Researcher: The target is a BolA family protein, with this sequence: MDTTSIEQMIQTGLPDAKVAVTGDDGVHFEALVVSPSFTGKSTLQRHRLVYATLGKLMGNEIHALGLRTETPEESN

The starting binder is a 115-residue nanobody: QLQLVESGGGLVQAGGSMRLSCAASRNIGNYIIGWHRQAPGKQRELVAKIILRITLYADSVKGRFTISRDNTKNTVYLQMNSLKVEDTAVYYCAAERPSNYPMYWGQGTQVTVSS

Modelled complex:
Amino acid sequence: MDTTSIEQMIQTGLPDAKVAVTGDDGVHFEALVVSPSFTGKSTLQRHRLVYATLGKLMGNEIHALGLRTETPEESN
Amino acid sequence: QLQLVESGGGLVQAGGSMRLSCAASRNIGNYIIGWHRQAPGKQRELVAKIILRITLYADSVKGRFTISRDNTKNTVYLQMNSLKVEDTAVYYCAAERPSNYPMYWGQGTQVTVSS
Repeated sequence: MDTTSIEQMIQTGLPDAKVAVTGDDGVHFEALVVSPSFTGKSTLQRHRLVYATLGKLMGNEIHALGLRTETPEESN
Repeated sequence: QLQLVESGGGLVQAGGSMRLSCAASRNIGNYIIGWHRQAPGKQRELVAKIILRITLYADSVKGRFTISRDNTKNTVYLQMNSLKVEDTAVYYCAAERPSNYPMYWGQGTQVTVSS
């Protein structure tokens, strides 16, 4: 699984987001996801939205994905 | 340990331009790199940040400032145009991983905009 594929899947599932995915070793990934749709949502709710974009890949092809979720206002 | 060194600050007249540089001691491709500033008596505020293809700007600098990266030099730039007296501050480079690792900070470079 590569970072570009993960970015595209998250971007597709959250069209209003800015997404950056990094991963040095191809098995541990980190993502920054900035979306106005995260406003008023807890960290758990936000993470659930991101994980839902990846479906069955979470726990299969994607072994670990560290998430940083922000609204545009939180990004400053 | 990641080390960051800012350069390029100084005195400039309002309406002028200046470019700040942030040189990193190693590859920063997986880091969020940001410019922050702190004016006297004010809280430090984010100015701009960059990771991969994403750039984000504070509203106060949109359209005037541009953050960019030279991957071959492990260097991030802040191009500041149409400078205002309100942009006077110490500018700091910072680096962090997306997944809540500690931030690394440079020592800061003074930018002074005179009328």

How does it sit on the target?

Modeller: The prediction cannot place it with any certainty. All structures and binding effects here are computed estimates that would need confirming by experiment. Residues are numbered sequentially along each chain, not by an antibody scheme.

Researcher: How does predicted affinity change with N30T, in the binder's CDR1?

Modeller: Asn30 has no contacts we can trust, and predicted affinity falls with the swap. The threonine variant is not reliably placed either, so the structure offers no explanation. The start remains the incumbent, our best design so far.

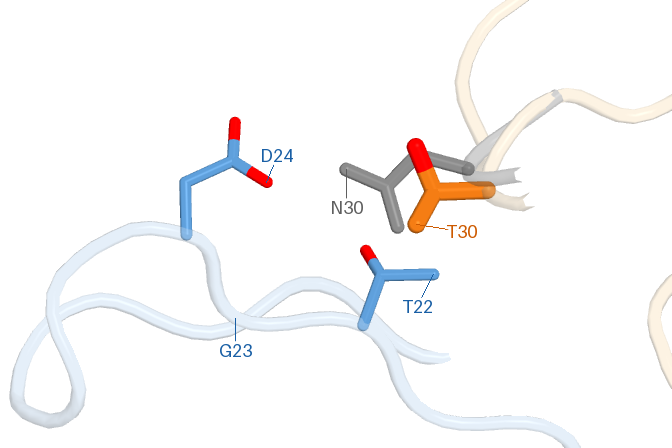
N30T near target Thr22, Gly23 and Asp24, with the old side chain gray, the new one orange and target residues blue, as in every close-up. Each close-up shows one of several predicted models, with close polar atoms joined by dashes; the discussion ignores those that don't recur across predictions.

Researcher: Suppose I claim that I54E, in CDR2, binds better than the incumbent. Do the predictions agree?

Modeller: They disagree; it is predicted to bind worse. The pose is uncertain before and after, so I can only suggest that a negative charge suits this position less than a hydrophobic side chain.

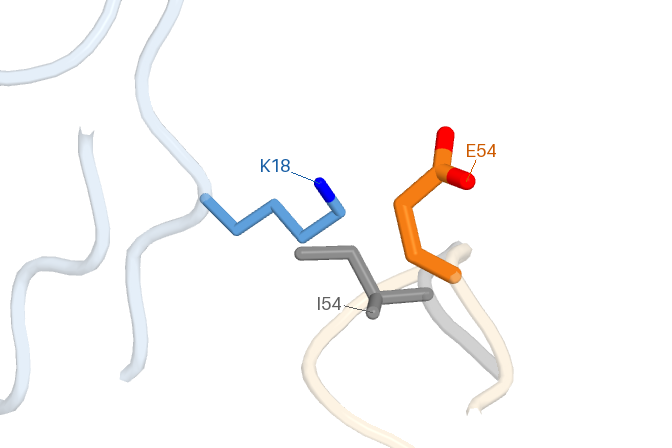
I54E near target Lys18, with the old binder laid onto the new pose.

Researcher: For K49F, also in CDR2, which way does binding move, if at all?

Modeller: Lys49 has no dependable partners in the starting model, and computed binding moves downward. The variant also lacks a settled pose, leaving it unclear whether the lost charge or the added ring is responsible.

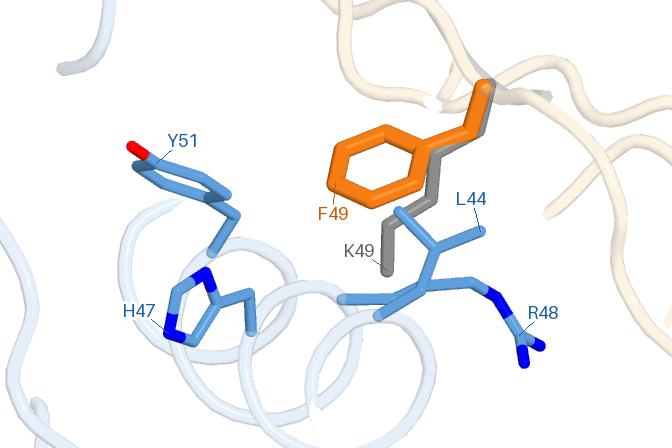
K49F with target Leu44, His47, Arg48 and Tyr51, the old binder laid onto the new pose.

Researcher: What happens to predicted affinity with I51L, in the same loop?

Modeller: Ile51 likewise has no assignable contacts. Predicted affinity rises sharply, and this variant becomes the incumbent. The nanobody now takes a definite position, with its Leu51 against Ala20 and Leu32 on the target's strands. Leucine is the same size as isoleucine but branches farther from the backbone, which probably fits this hydrophobic patch better.

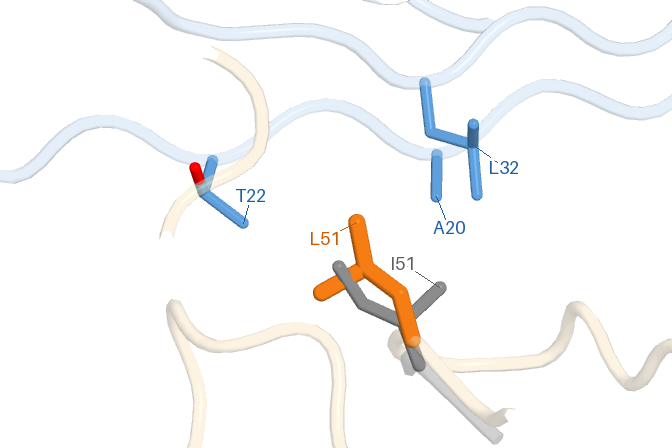
I51L with target Ala20, Thr22 and Leu32.

Researcher: Agree or disagree: adding G29R, in CDR1, makes a better binder.

Modeller: Gly29 only grazes target Thr22. I disagree; predicted binding is about equal. Arginine makes the same glancing contact, so its long side chain seems to add little. A hydrogen bond appears between binder Asn30 and target Asp24, but the swap is not kept.

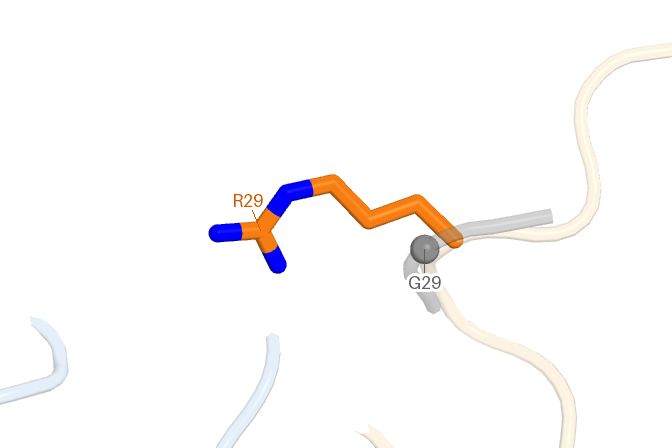
G29R, with no target residue close enough to be drawn.

Researcher: In which direction does R97L, in CDR3, take binding?

Modeller: Arg97 rests against target Glu30 and forms a salt bridge with it. Modelled binding goes down. Leucine merely brushes target Glu30 and Arg68, and new packing between binder Pro98 and target Ala31 apparently cannot make up for the lost charge pair.

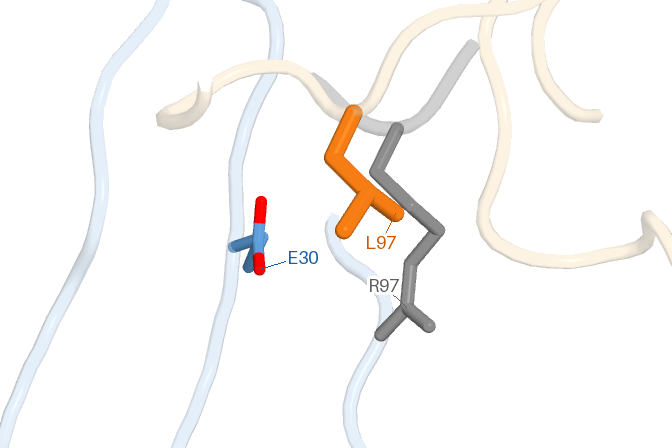
R97L beside target Glu30.

Researcher: Describe the change in predicted affinity with R97Y.

Modeller: This replaces the same arginine, paired with target Glu30, and predicted affinity falls steeply. Tyrosine does lie against Glu30, and binder Pro98 again meets target Ala31. That suggests contact alone is no substitute for the positive charge.

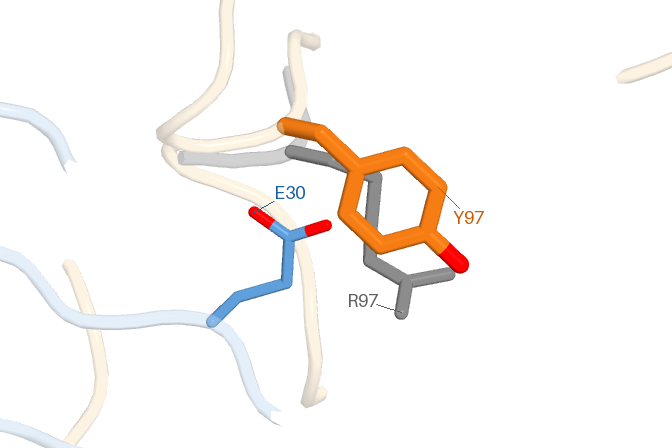
R97Y beside target Glu30.

Researcher: Say I claim that I32D, in CDR1, beats the incumbent. Do you agree?

Modeller: The binder's Ile32 has only a faint contact with target Arg68. I disagree; the variant is predicted to bind far worse, and it can no longer be placed reliably. Aspartate near arginine might look attractive, but the isoleucine may be supporting the binder's own loops. Its slight target contact does not explain so large a loss.

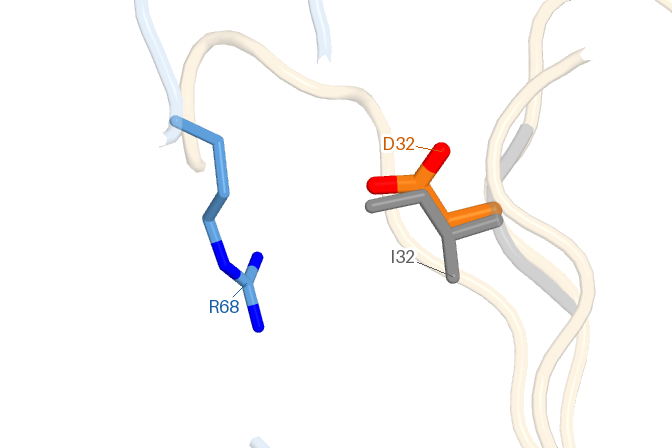
I32D near target Arg68, with the variant laid onto the earlier design's pose.

Researcher: Which way does binding go with S99N, in CDR3?

Modeller: Ser99 sits against target Glu30 and hydrogen-bonds to it through both backbone and side chain. Predicted binding deteriorates. Asparagine stays in contact but makes neither bond. Although it too is polar, its longer side chain probably disturbs a geometry that suits serine's small hydroxyl.

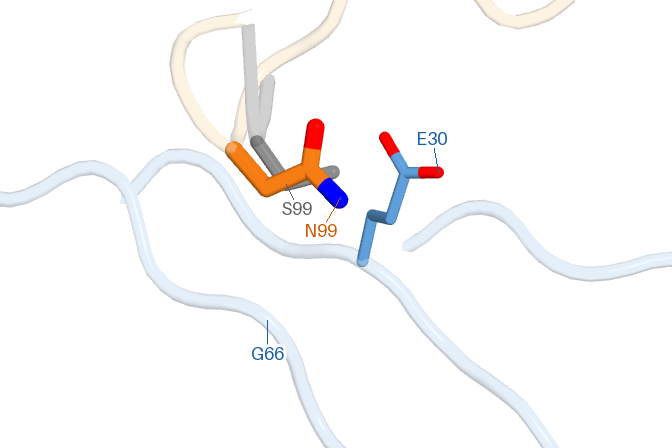
S99N with target Glu30 and Gly66.

Researcher: How does predicted affinity respond to E96T, in the same loop?

Modeller: Glu96 forms a salt bridge with target Arg68. Predicted affinity holds steady, so the incumbent stays. Threonine hardly reaches Arg68, while binder Leu56 picks up a contact with target Lys18. Either the bridge contributes little or the new contact offsets its loss.

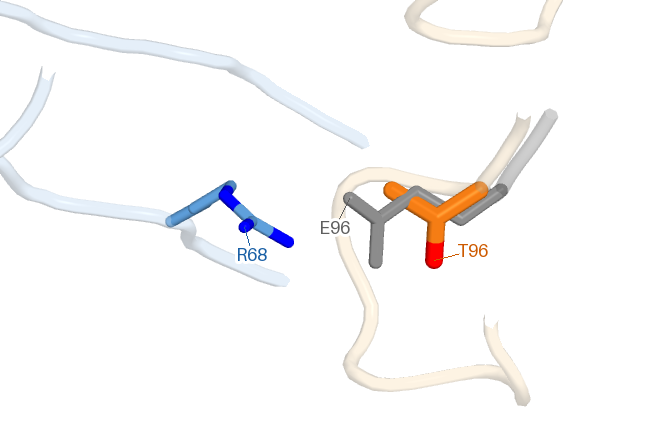
E96T beside target Arg68.

Researcher: My claim is that I54L, in CDR2, is a better binder than the incumbent. Agree or disagree?

Modeller: In the incumbent, Ile54 lies along target Lys18, Val19 and Ala20. I agree; the variant is predicted to bind better, and I54L is carried forward with I51L. Leucine covers the same stretch of strand. Binder Asn30 gains a hydrogen bond to target Asp24, while binder Leu52 leaves target Ala20 and binder Arg53 loses its salt bridge to target Glu7. A better hydrophobic fit is plausible, and consistent with glutamate faring poorly here, but these mixed changes do not settle the cause.

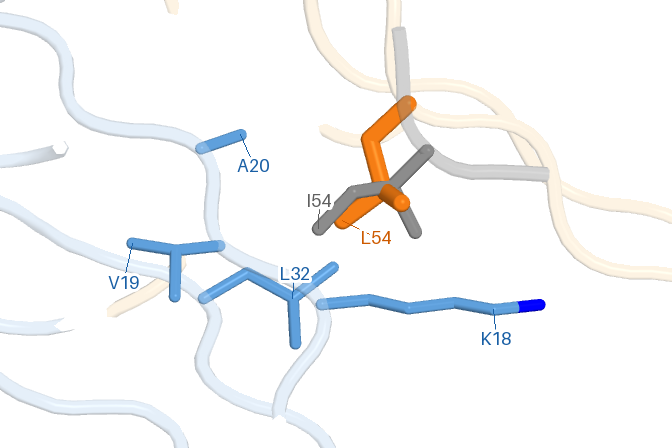
I54L with target Lys18, Val19, Ala20 and Leu32.

Researcher: Give me the direction of any change with K49D.

Modeller: Lys49 now makes a salt bridge with target Glu70, though it is also near the like-charged target Arg68. Computed binding drops a long way, and the pose becomes uncertain. Aspartate would replace an attraction to Glu70 with a repulsion, which may outweigh any benefit near Arg68. Phenylalanine also did worse here, so the positive charge probably matters.

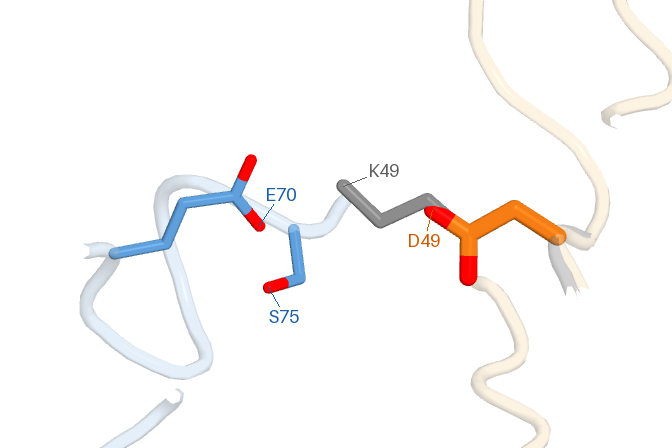
K49D with target Glu70 and Ser75, the variant laid onto the earlier design's pose.

Researcher: What does R97I do to predicted affinity?

Modeller: Arg97 still has its packing and charge pairing with target Glu30. Predicted affinity falls heavily. Isoleucine touches Glu30 but cannot complement its charge, which is the likely cost. A new hydrogen bond from binder Asp59 to target Asn76 does not rescue the variant.

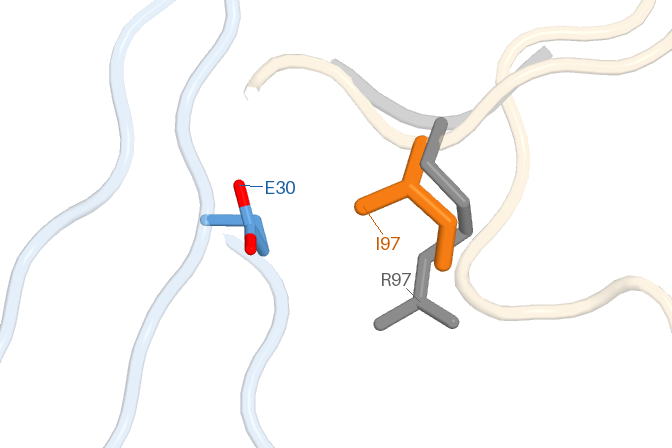
R97I beside target Glu30.

Researcher: Would you agree that L52T, in CDR2, improves on the incumbent?

Modeller: Leu52 leans on target Thr22. I agree; modelled binding is better, and L52T joins I51L and I54L in the incumbent. Threonine only skims target Glu7, Ala20, Val21 and Thr22, so its contacts do not readily explain the gain. A smaller, more polar side chain may let the loop settle more comfortably against the strand.

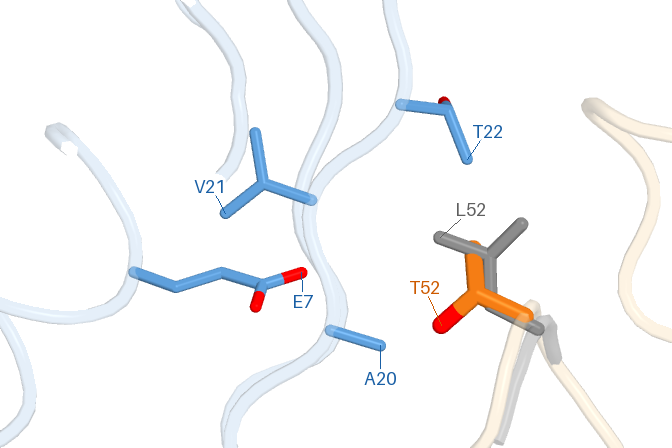
L52T with target Glu7, Ala20, Val21 and Thr22.

Researcher: Does R97H move binding up, down or neither?

Modeller: Arg97 remains bridged to target Glu30 in the new incumbent. Predicted binding goes down, by a wide margin. Histidine keeps the contact without the salt bridge. It is shorter than arginine and mostly uncharged at neutral pH, so it probably supplies neither the reach nor the charge.

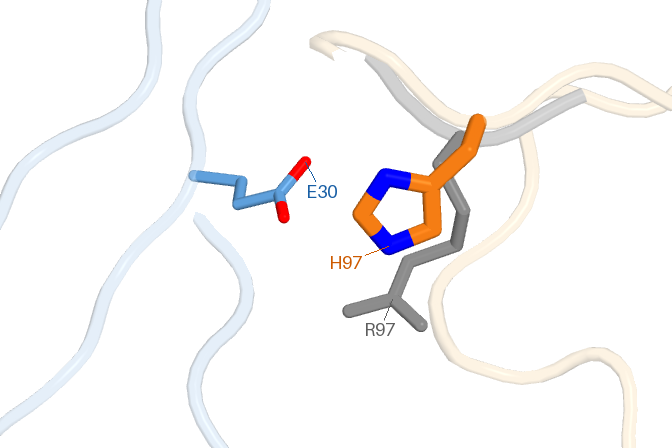
R97H beside target Glu30.

Researcher: What is the effect of N100H, in CDR3, on predicted affinity?

Modeller: Asn100 has no consistent partner on the target. Predicted affinity stays about level, and the swap is not kept. Histidine finds no lasting partner either, which suggests that this side chain contributes little to the interface.

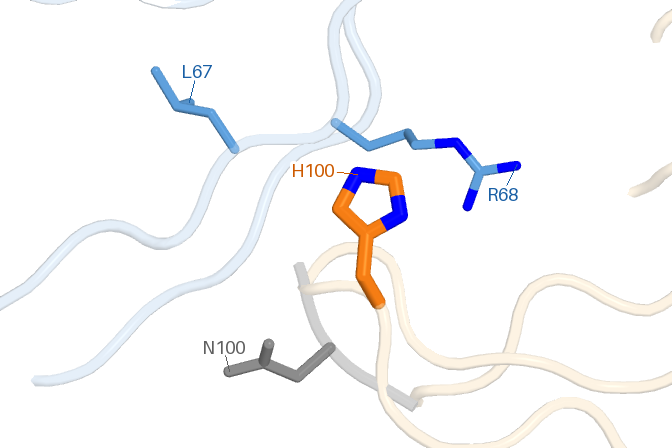
N100H near target Leu67 and Arg68.

Researcher: Take the claim that R97M binds better than the incumbent. Does it hold?

Modeller: The swap again removes the arginine that pairs with target Glu30. The claim does not hold; predicted binding is worse. Methionine lies against Glu30, and binder Pro98 gains a backbone hydrogen bond to target Arg68, but binder Leu51 loses contact with target Leu32. Even a long, flexible side chain seems insufficient without the charge.

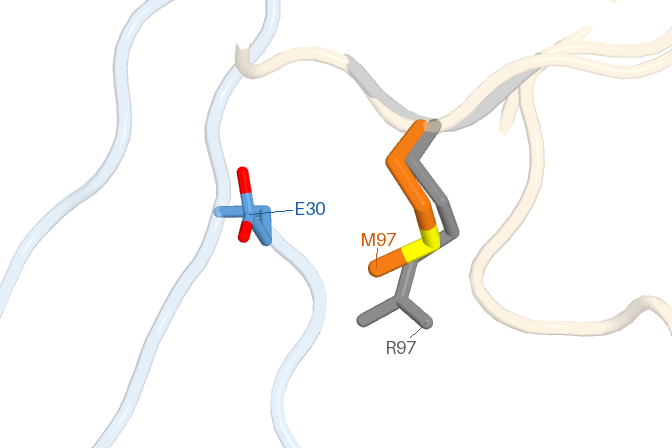
R97M beside target Glu30.

Researcher: For E96Y, what is the direction of any change in binding?

Modeller: Glu96 is salt-bridged to target Arg68. Computed binding shows no clear shift, and the incumbent stays. Tyrosine packs against Arg68 instead, binder Pro98 meets target Ala31, and binder Leu51 parts from target Leu32. Since threonine is tolerated too, this salt bridge appears replaceable.

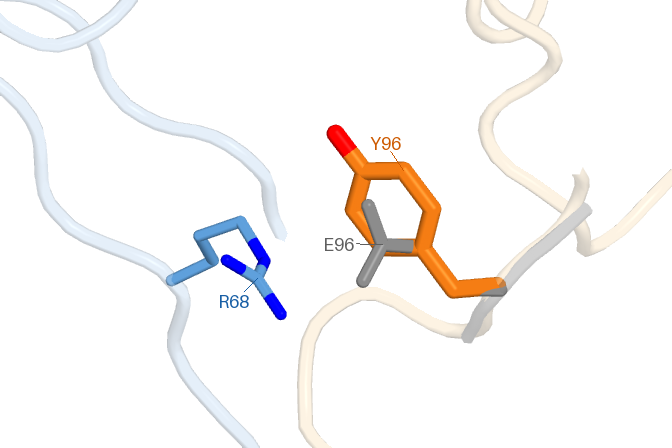
E96Y beside target Arg68.

Researcher: Which design comes out best overall?

Modeller: It is I51L+L52T+I54L, which has a confidently modelled interface and is predicted to bind far better than the start. Its sequence is: QLQLVESGGGLVQAGGSMRLSCAASRNIGNYIIGWHRQAPGKQRELVAKILTRLTLYADSVKGRFTISRDNTKNTVYLQMNSLKVEDTAVYYCAAERPSNYPMYWGQGTQVTVSS

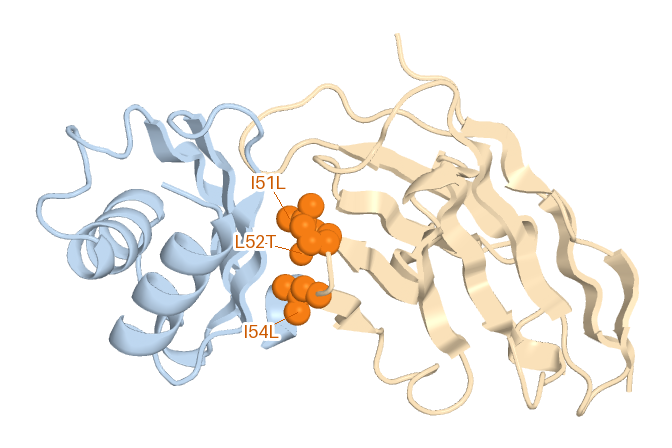
The whole final complex, with the target pale blue, the binder pale orange and the side chains that differ from the start as orange spheres.

Researcher: What does this target want from a binder?

Modeller: The predictions favor hydrophobic packing on the target's strands, supported by particular charge pairs. In CDR2, binder Leu51 covers target Ala20, Thr22 and Leu32, while binder Leu54 covers target Lys18, Val19, Ala20 and Leu32. Leucine is preferred to isoleucine at both positions, most strongly at 51, and threonine is preferred to leucine at binder position 52.

In CDR3, the binder's Arg97, Pro98 and Ser99 gather around target Glu30. The predictions favor arginine's long, positive side chain at 97, where every replacement tried loses the salt bridge and does worse, and serine's small hydrogen-bonding one at 99. They also favor keeping binder Lys49, which pairs with target Glu70 and touches target Ser75. In the final model, binder Arg53 pairs with target Glu7 and binder Leu46 touches target Asn76, but no variant tests either.

The swaps tried at binder positions 29, 96 and 100 make little predicted difference. The changes to avoid, on these predictions, are acidic residues at binder positions 32, 49 and 54, phenylalanine at 49, threonine at 30, asparagine at 99, and an uncharged side chain in place of Arg97.